User: The target is type-4 uracil-DNA glycosylase from Bacillota.

Target sequence: MSKSEQLNILYNRYGKQFEGKEIVVGDGNPDSSLLLIGEAPGKDEVAQKRPFVGMAGKNLAQFLEILGFSREEIYITNAIKHRLSKINPDTGRVSNRPATKEEIEQNREYLIEEIAIIEPKYIVTLGNVPLRSVLGDYKASIGEFHGRLNKVVVLNKEYKLYPLYHPASIIYNAALKEIYIKDLQNLREIIVSTESKT

Starting nanobody: QVQLQESGGGLVQAGGSLRLSCAVSGSTDNIRVMDWYRQAPGKQRELVASLSKLGITAYADSVKGRFTITRDNAKNTVYLQMNSLKPEDTAVYYCHAVKKRRGGRGFLVQYWGQGTQVTVSS

Folding the sequences together gives this model.
Amino acid sequence: MSKSEQLNILYNRYGKQFEGKEIVVGDGNPDSSLLLIGEAPGKDEVAQKRPFVGMAGKNLAQFLEILGFSREEIYITNAIKHRLSKINPDTGRVSNRPATKEEIEQNREYLIEEIAIIEPKYIVTLGNVPLRSVLGDYKASIGEFHGRLNKVVVLNKEYKLYPLYHPASIIYNAALKEIYIKDLQNLREIIVSTESKT
Amino acid sequence: QVQLQESGGGLVQAGGSLRLSCAVSGSTDNIRVMDWYRQAPGKQRELVASLSKLGITAYADSVKGRFTITRDNAKNTVYLQMNSLKPEDTAVYYCHAVKKRRGGRGFLVQYWGQGTQVTVSS
Repeated sequence: MSKSEQLNILYNRYGKQFEGKEIVVGDGNPDSSLLLIGEAPGKDEVAQKRPFVGMAGKNLAQFLEILGFSREEIYITNAIKHRLSKINPDTGRVSNRPATKEEIEQNREYLIEEIAIIEPKYIVTLGNVPLRSVLGDYKASIGEFHGRLNKVVVLNKEYKLYPLYHPASIIYNAALKEIYIKDLQNLREIIVSTESKT
Repeated sequence: QVQLQESGGGLVQAGGSLRLSCAVSGSTDNIRVMDWYRQAPGKQRELVASLSKLGITAYADSVKGRFTITRDNAKNTVYLQMNSLKPEDTAVYYCHAVKKRRGGRGFLVQYWGQGTQVTVSS
């Protein structure tokens, strides 16, 4: 059974458990050595049925250029594959909200299976939520972990984990943008030094 | 294979300018990033400037505002314009390329030039 077929089975199970939610599954090359994990889809991602196509997705595309990849060459998913929204009871307006710990935990089993199907060489988390979900540690902080290669065990297999700030966090913070670029260039150096031997 | 040949190095006084060139030849399809690195005596090689296939640039903090990386696709040449040079910029400068490899599990491969010496006197 191909990785694409296994992922489709997983995503069908996800869809049944979270029926009625605005679902966006992972997308890209399931045979990729590089797996990017964000937090959750927003409005634009739901509308286009693809992860990372809004403003944060535009930033991510620039960052993939720095790494030397195109979007189609990697796999992109979210720790939570449905939109997190709230309704203002006075206006009826719908807005995004942060994930709860319970939502992260409920979604984690699907993320773990997704990783095990893809079997990436590098897991790249984008922000606190996917970092915490992959580690199984709700207290993990991106400020402590960013830009460093880590090891993580998922279903008895060891993976390389490289946490990054979320692409959305740099929109209004030039200092984080510089840190983000340095972290990406360091990741590229790790990749080219390790992978060029094959 | 990709071959990279640097030129344009030399001796220059502090505050001066110099332009390095990197001629790119061989199998140049799927080159995704072109870089300049430098290595001063007794120091580790450091990334100075990057230029992606679609034109995204990034610079080391120590050279921002003074160095500019550009590409002339017609000549298959990448340039590093170095202005307001300081003695601390003295190093061997290396052209570097990252290429996407077709097939296999490996997906990025790198190539290095031989380097060109830049010496900035005070």

Reply: All structures and outcomes here are computed predictions, untested by experiment.

User: Tell me what K100I/R101I does to affinity for the target.

Reply: It lowers predicted affinity sharply. Binder Ile100 lies against target Phe69 and Glu73 as the lysine does, but Ile101 loses the arginine's hydrogen bond to the target's Thr198 backbone. Binder Arg102 gains a salt bridge to Glu73, while binder Ser50 loses its bond to target Gln185. Removing two positive charges from CDR3 may be costly, though neither mutation is isolated.

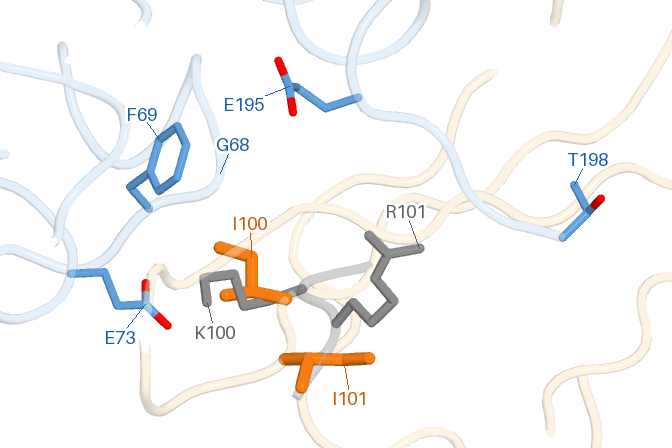
K100I/R101I near target Phe69, Glu73 and Thr198, with old side chains gray, new ones orange and target residues blue. In every panel, a dashed line is a polar contact in that particular model; the text follows the consensus of the predictions, so the two can differ.

User: Does the F107G variant show enhanced affinity over the running best?

Reply: Yes, predicted affinity is enhanced, and F107G is carried forward. CDR3 gives up the ring's contact with target Ser33, but binder Leu108 gains backbone hydrogen bonds to target Ser193, and binder Val98 replaces Val33 against target Arg188. Glycine's flexibility plausibly lets the neighboring backbone settle onto the target.

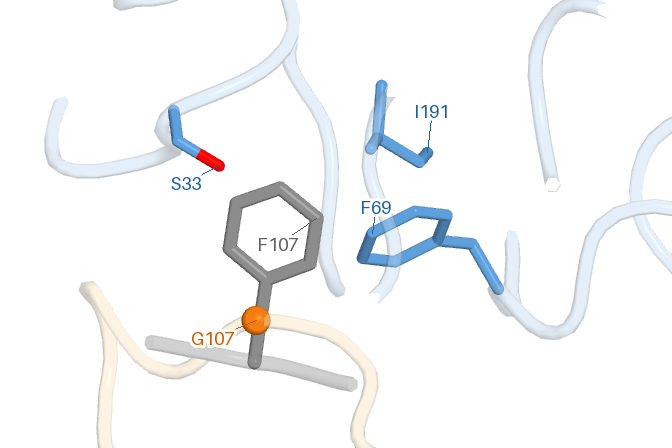
F107G near target Ser33, Phe69 and Ile191.

User: Is V98R/V109I a gain-of-affinity change?

Reply: No, it greatly reduces predicted affinity. In the running best, CDR3's Val98 touches target Arg188 and its Val109 touches target Glu195. The variant cannot be placed reliably. An arginine facing Arg188 could cause repulsion and crowding, but Ile109 may contribute too.

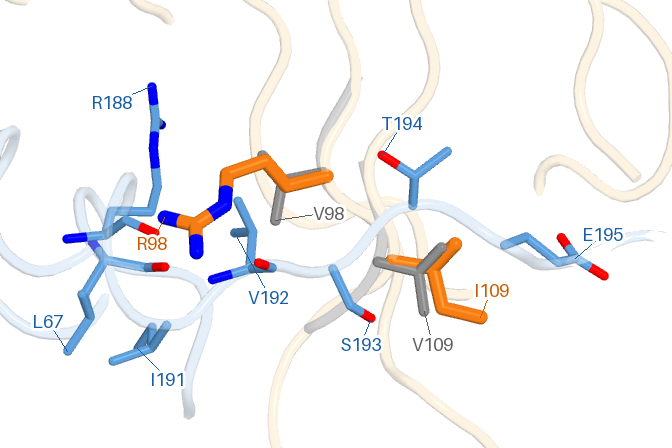
V98R/V109I laid onto the earlier pose, near target Arg188 and Glu195.

User: What does Q110L do to affinity?

Reply: It lowers modelled affinity steeply. Binder Gln110 rests on target Val192 and pairs backbones with target Ser193. Leucine could in principle do both, yet no dependable pose emerges, so the contacts leave this loss unexplained.

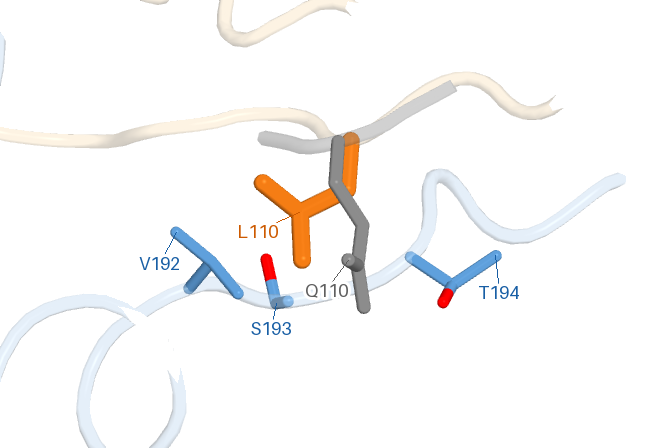
Q110L laid onto the earlier pose, near target Val192 and Ser193.

User: Does D35E enhance affinity over the running best?

Reply: No, predicted affinity is diminished. This CDR1 position keeps its salt bridge to target Arg188, but the binder loses links from Tyr37, Lys64 and Gly104 to target Glu189, Glu178 and Asn29, respectively. Accommodating the longer acid may shift the binder.

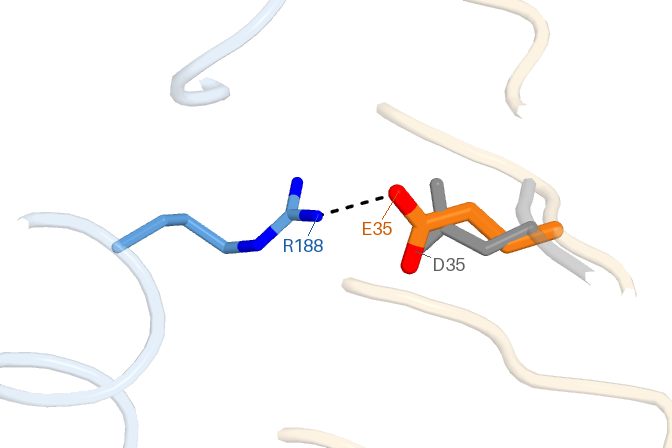
D35E beside target Arg188.

User: Is S52N a gain-of-affinity mutation?

Reply: No, computed affinity falls a long way. Ser52 in CDR2 sits against target Glu65 and hydrogen-bonds to it. Asparagine can also donate hydrogen bonds but may be too large here; the variant's placement is too uncertain to tell.

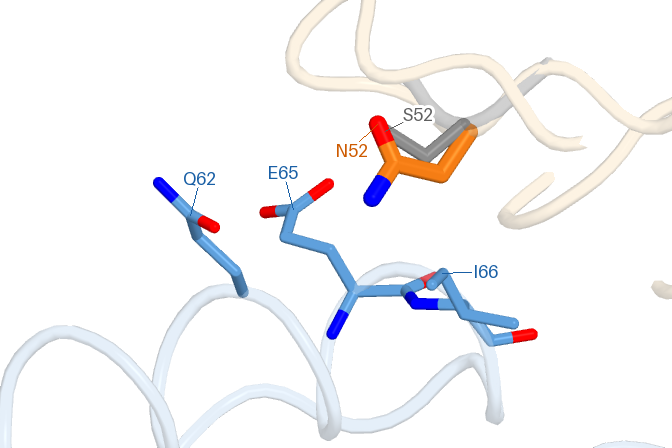
S52N laid onto the earlier pose, near target Gln62, Glu65 and Ile66.

User: Tell me what R32K/L54F does to affinity.

Reply: It lowers predicted affinity severely, leaving no trustworthy pose. Binder Arg32 forms both a salt bridge to target Glu73 and a hydrogen bond to the target's Gly68 backbone, while binder Leu54 holds target Glu65 through packing and a backbone bond. Lysine keeps the charge but may not span both partners, and phenylalanine's bulk could also matter.

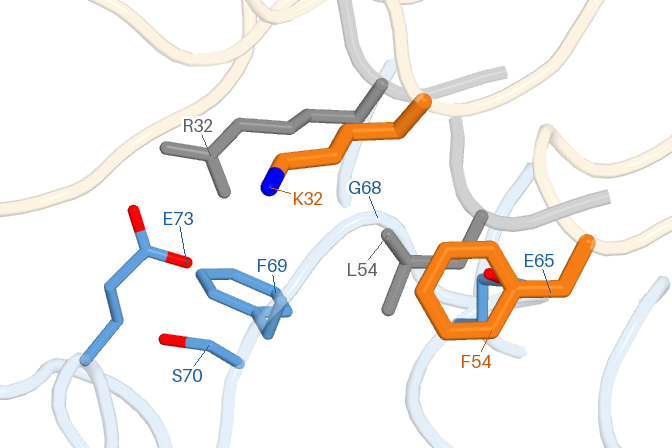
R32K/L54F near target Glu65, Gly68 and Glu73.

User: Does the V33Y/K100T variant show enhanced affinity?

Reply: No, modelled affinity is much diminished, and the binding geometry is unresolved. Binder Val33 only grazes target residues Glu65 through Gly68 and Arg188, but a tyrosine may overfill that gap. Threonine may also fall short of target Phe69 and Glu73, which binder Lys100 reaches.

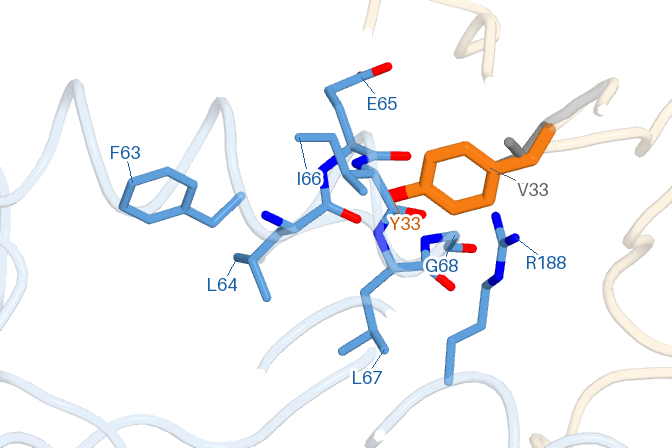
V33Y laid onto the earlier pose, near target Glu65, Gly68 and Arg188.

User: Is R32L a gain-of-affinity mutation?

Reply: No, it sharply reduces predicted affinity, and no clear pose results. Leucine can reproduce neither the salt bridge to target Glu73 nor the side-chain hydrogen bond to target Gly68. This single mutation suggests that CDR1's arginine is an anchor.

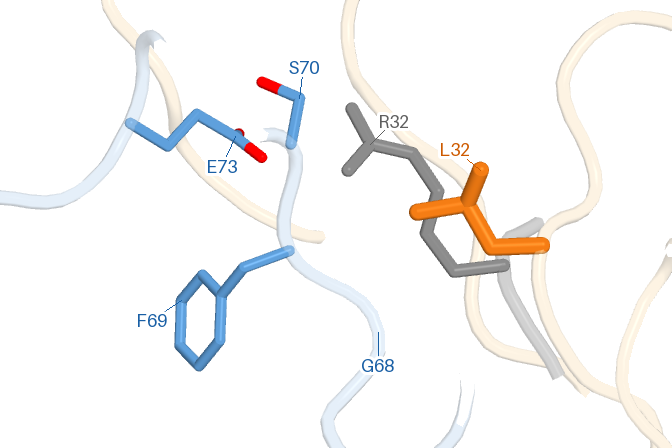
R32L near target Gly68 and Glu73.

User: What does I56V do to affinity?

Reply: It leaves predicted affinity about unchanged, so the running best keeps Ile56. The smaller CDR2 residue loses target Gln62 but still meets Glu65 and Ile66 on that helix, and binder Val33 now touches Ile66 too. These changes may roughly cancel.

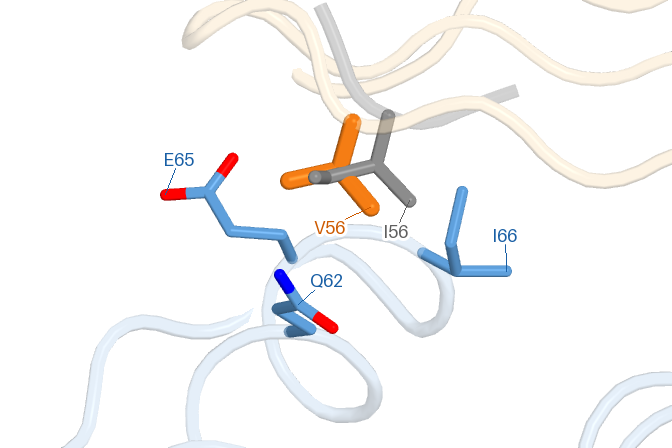
I56V near target Gln62, Glu65 and Ile66.

User: Does R32T/V109A enhance affinity over the running best?

Reply: No, computed affinity is greatly diminished, with no reliable placement. Threonine is short and uncharged, so it probably forfeits the hold on target Gly68 and Glu73, consistent with R32L. Alanine may additionally weaken CDR3's contact with target Glu195.

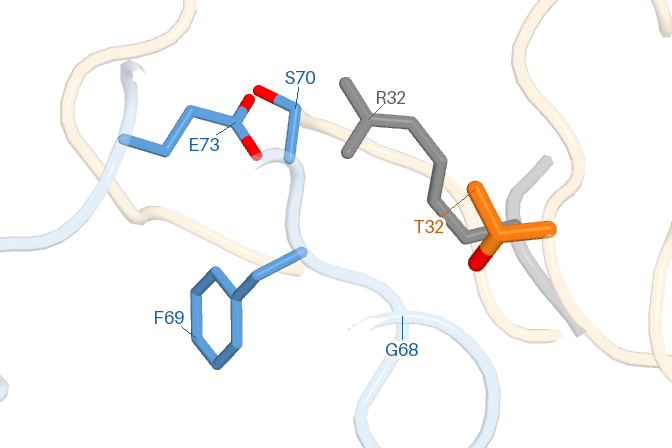
R32T near target Gly68 and Glu73.

User: Is L54R/G106E a gain-of-affinity change?

Reply: No, it reduces predicted affinity. Binder Arg54 trades a backbone hydrogen bond to target Glu65 for a salt bridge. Binder Glu106 meets target Ser33, whereas the glycine just brushes target Phe69. CDR3 also loses Lys100's contact with Phe69 and Gly104's bond to target Asn29. The new contacts apparently fail to repay those losses.

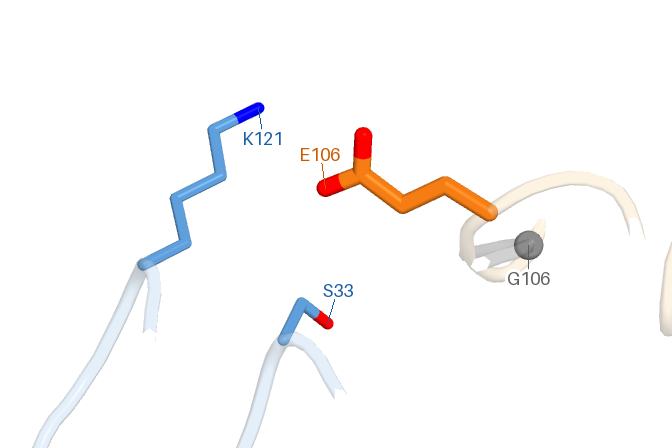
G106E near target Ser33 and Lys121.

User: Tell me what G106S/L108K does to affinity.

Reply: It lowers modelled affinity drastically, and the pose becomes uncertain. Binder Leu108 nestles among target Gly68, Phe69, Ile191 and Val192, a nonpolar patch that probably suits a charged lysine poorly. Binder Gly106 has little contact to lose, although serine could restrict the loop.

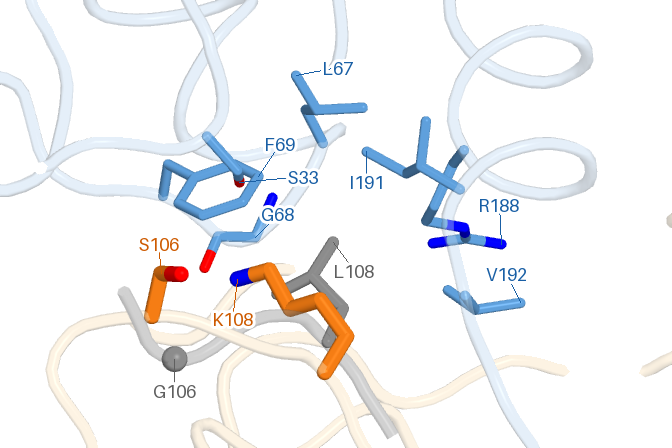
G106S/L108K laid onto the earlier pose, near target Phe69, Ile191 and Val192.

User: Does the I56L/A58N variant show enhanced affinity?

Reply: Yes, predicted affinity is enhanced, and both CDR2 mutations join the running best. Binder Leu56 keeps target Ile66 but leaves Gln62 and Glu65. Binder Asn58, like the alanine, merely skims target Ile181 and Gln185, and now Ile66 too. In the framework, Tyr37 gains a hydrogen bond to target Arg188, while Lys64 loses its salt bridge to target Glu178. Subtle reseating may help, but the contacts offer no clear explanation.

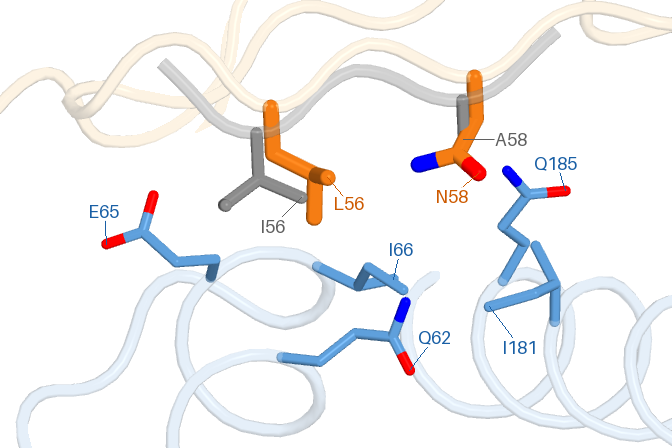
I56L/A58N near target Ile66, Ile181 and Gln185.

User: Is S52G/G104R a gain-of-affinity change?

Reply: Yes, predicted affinity improves, and both mutations are kept. Binder Gly52 gives up serine's hydrogen bond to target Glu65, but the backbones of binder Lys53 and Gly55 now bond to it, and binder Leu56 reaches target Gln62. CDR2 may fit more closely with less bulk, which agrees with S52N. Binder Arg104 retains the backbone bond to target Asn29, adding another hydrogen bond there and a salt bridge to target Asp31. Either mutation or both could drive the gain.

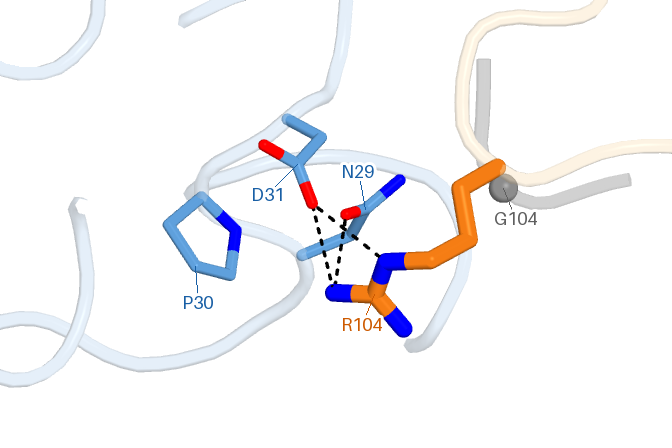
G104R near target Asn29, Pro30 and Asp31.

User: What does D35E/L108Q do to affinity?

Reply: It lowers predicted affinity heavily, with no settled pose. D35E, facing target Arg188, is already unfavorable alone in an earlier design. The larger loss here suggests that polar glutamine also suits the target's Phe69, Ile191 and Val192 less well than leucine does.

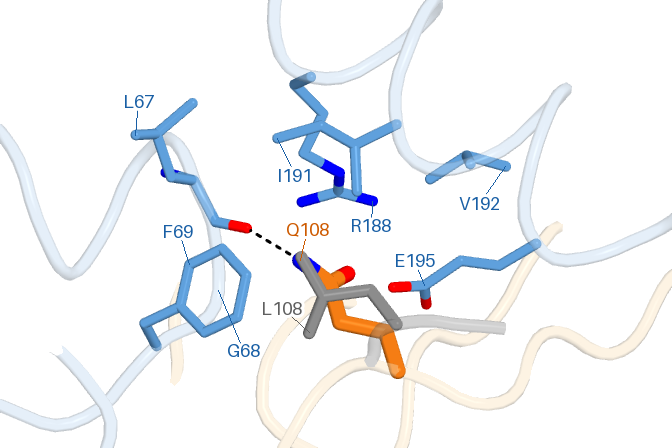
L108Q near target Phe69, Ile191 and Val192.

User: Does L54P/H96T enhance affinity over the running best?

Reply: No, computed affinity is far lower. Binder Pro54 loses leucine's packing and backbone bond to target Glu65, and binder Thr96 loses histidine's faint contact with target Arg188. The binder's Gly55 and Tyr37 also lose their respective bonds to those two residues, though its Lys53 gains a salt bridge to Glu65. Proline lacks a backbone NH and may distort CDR2, but its effect is not separated from H96T.

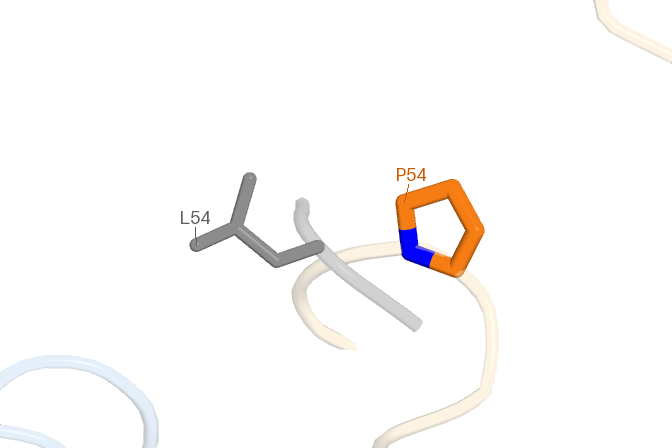
L54P with the old binder laid onto the new pose and no target residue close enough to draw.

User: Which design is best overall?

Reply: The one carrying S52G/I56L/A58N/G104R/F107G. It is predicted to bind far better than the starting nanobody, with a confidently modelled interface.

Final sequence: QVQLQESGGGLVQAGGSLRLSCAVSGSTDNIRVMDWYRQAPGKQRELVASLGKLGLTNYADSVKGRFTITRDNAKNTVYLQMNSLKPEDTAVYYCHAVKKRRGRRGGLVQYWGQGTQVTVSS

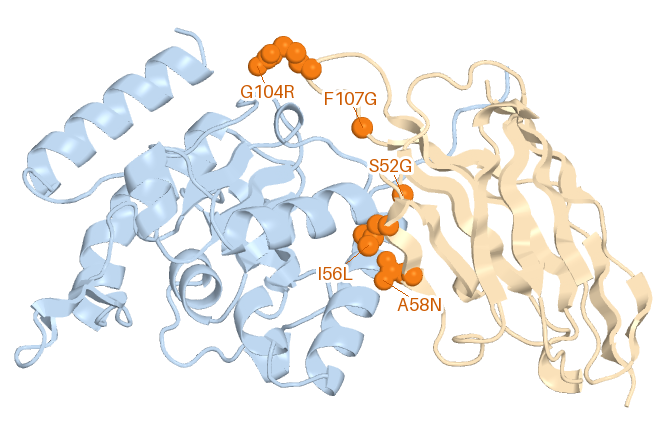
The final complex, with the target pale blue, the binder pale orange and side chains that differ from the start as orange spheres.

User: What does this target want from a binder?

Reply: The predictions favor two charged anchors in CDR1: Arg32 for target Gly68 and Glu73, and the short acid Asp35 for target Arg188. They also favor a CDR2 whose backbone at positions 53 to 56 hydrogen-bonds to target Glu65, with a tiny residue at 52, leucine at 54 and an aliphatic side chain at 56 against target Ile66.

In CDR3, they favor Leu108 on the target's Phe69, Ile191 and Val192, with Gly107 beside it, Gln110 retained, and backbone pairing to target Ser193. Binder Arg104 facing target Asp31 also looks useful, though its support, like that for binder Gly52, Leu56 and Asn58, comes from paired mutations.

The predictions disfavor replacing binder Arg32, lengthening Asp35 or enlarging position 52. Less certainly, since these changes come in pairs, they argue against polar residues at binder position 108, proline at 54, bulk at 33 or 98, and removing the positive charges at 100 and 101.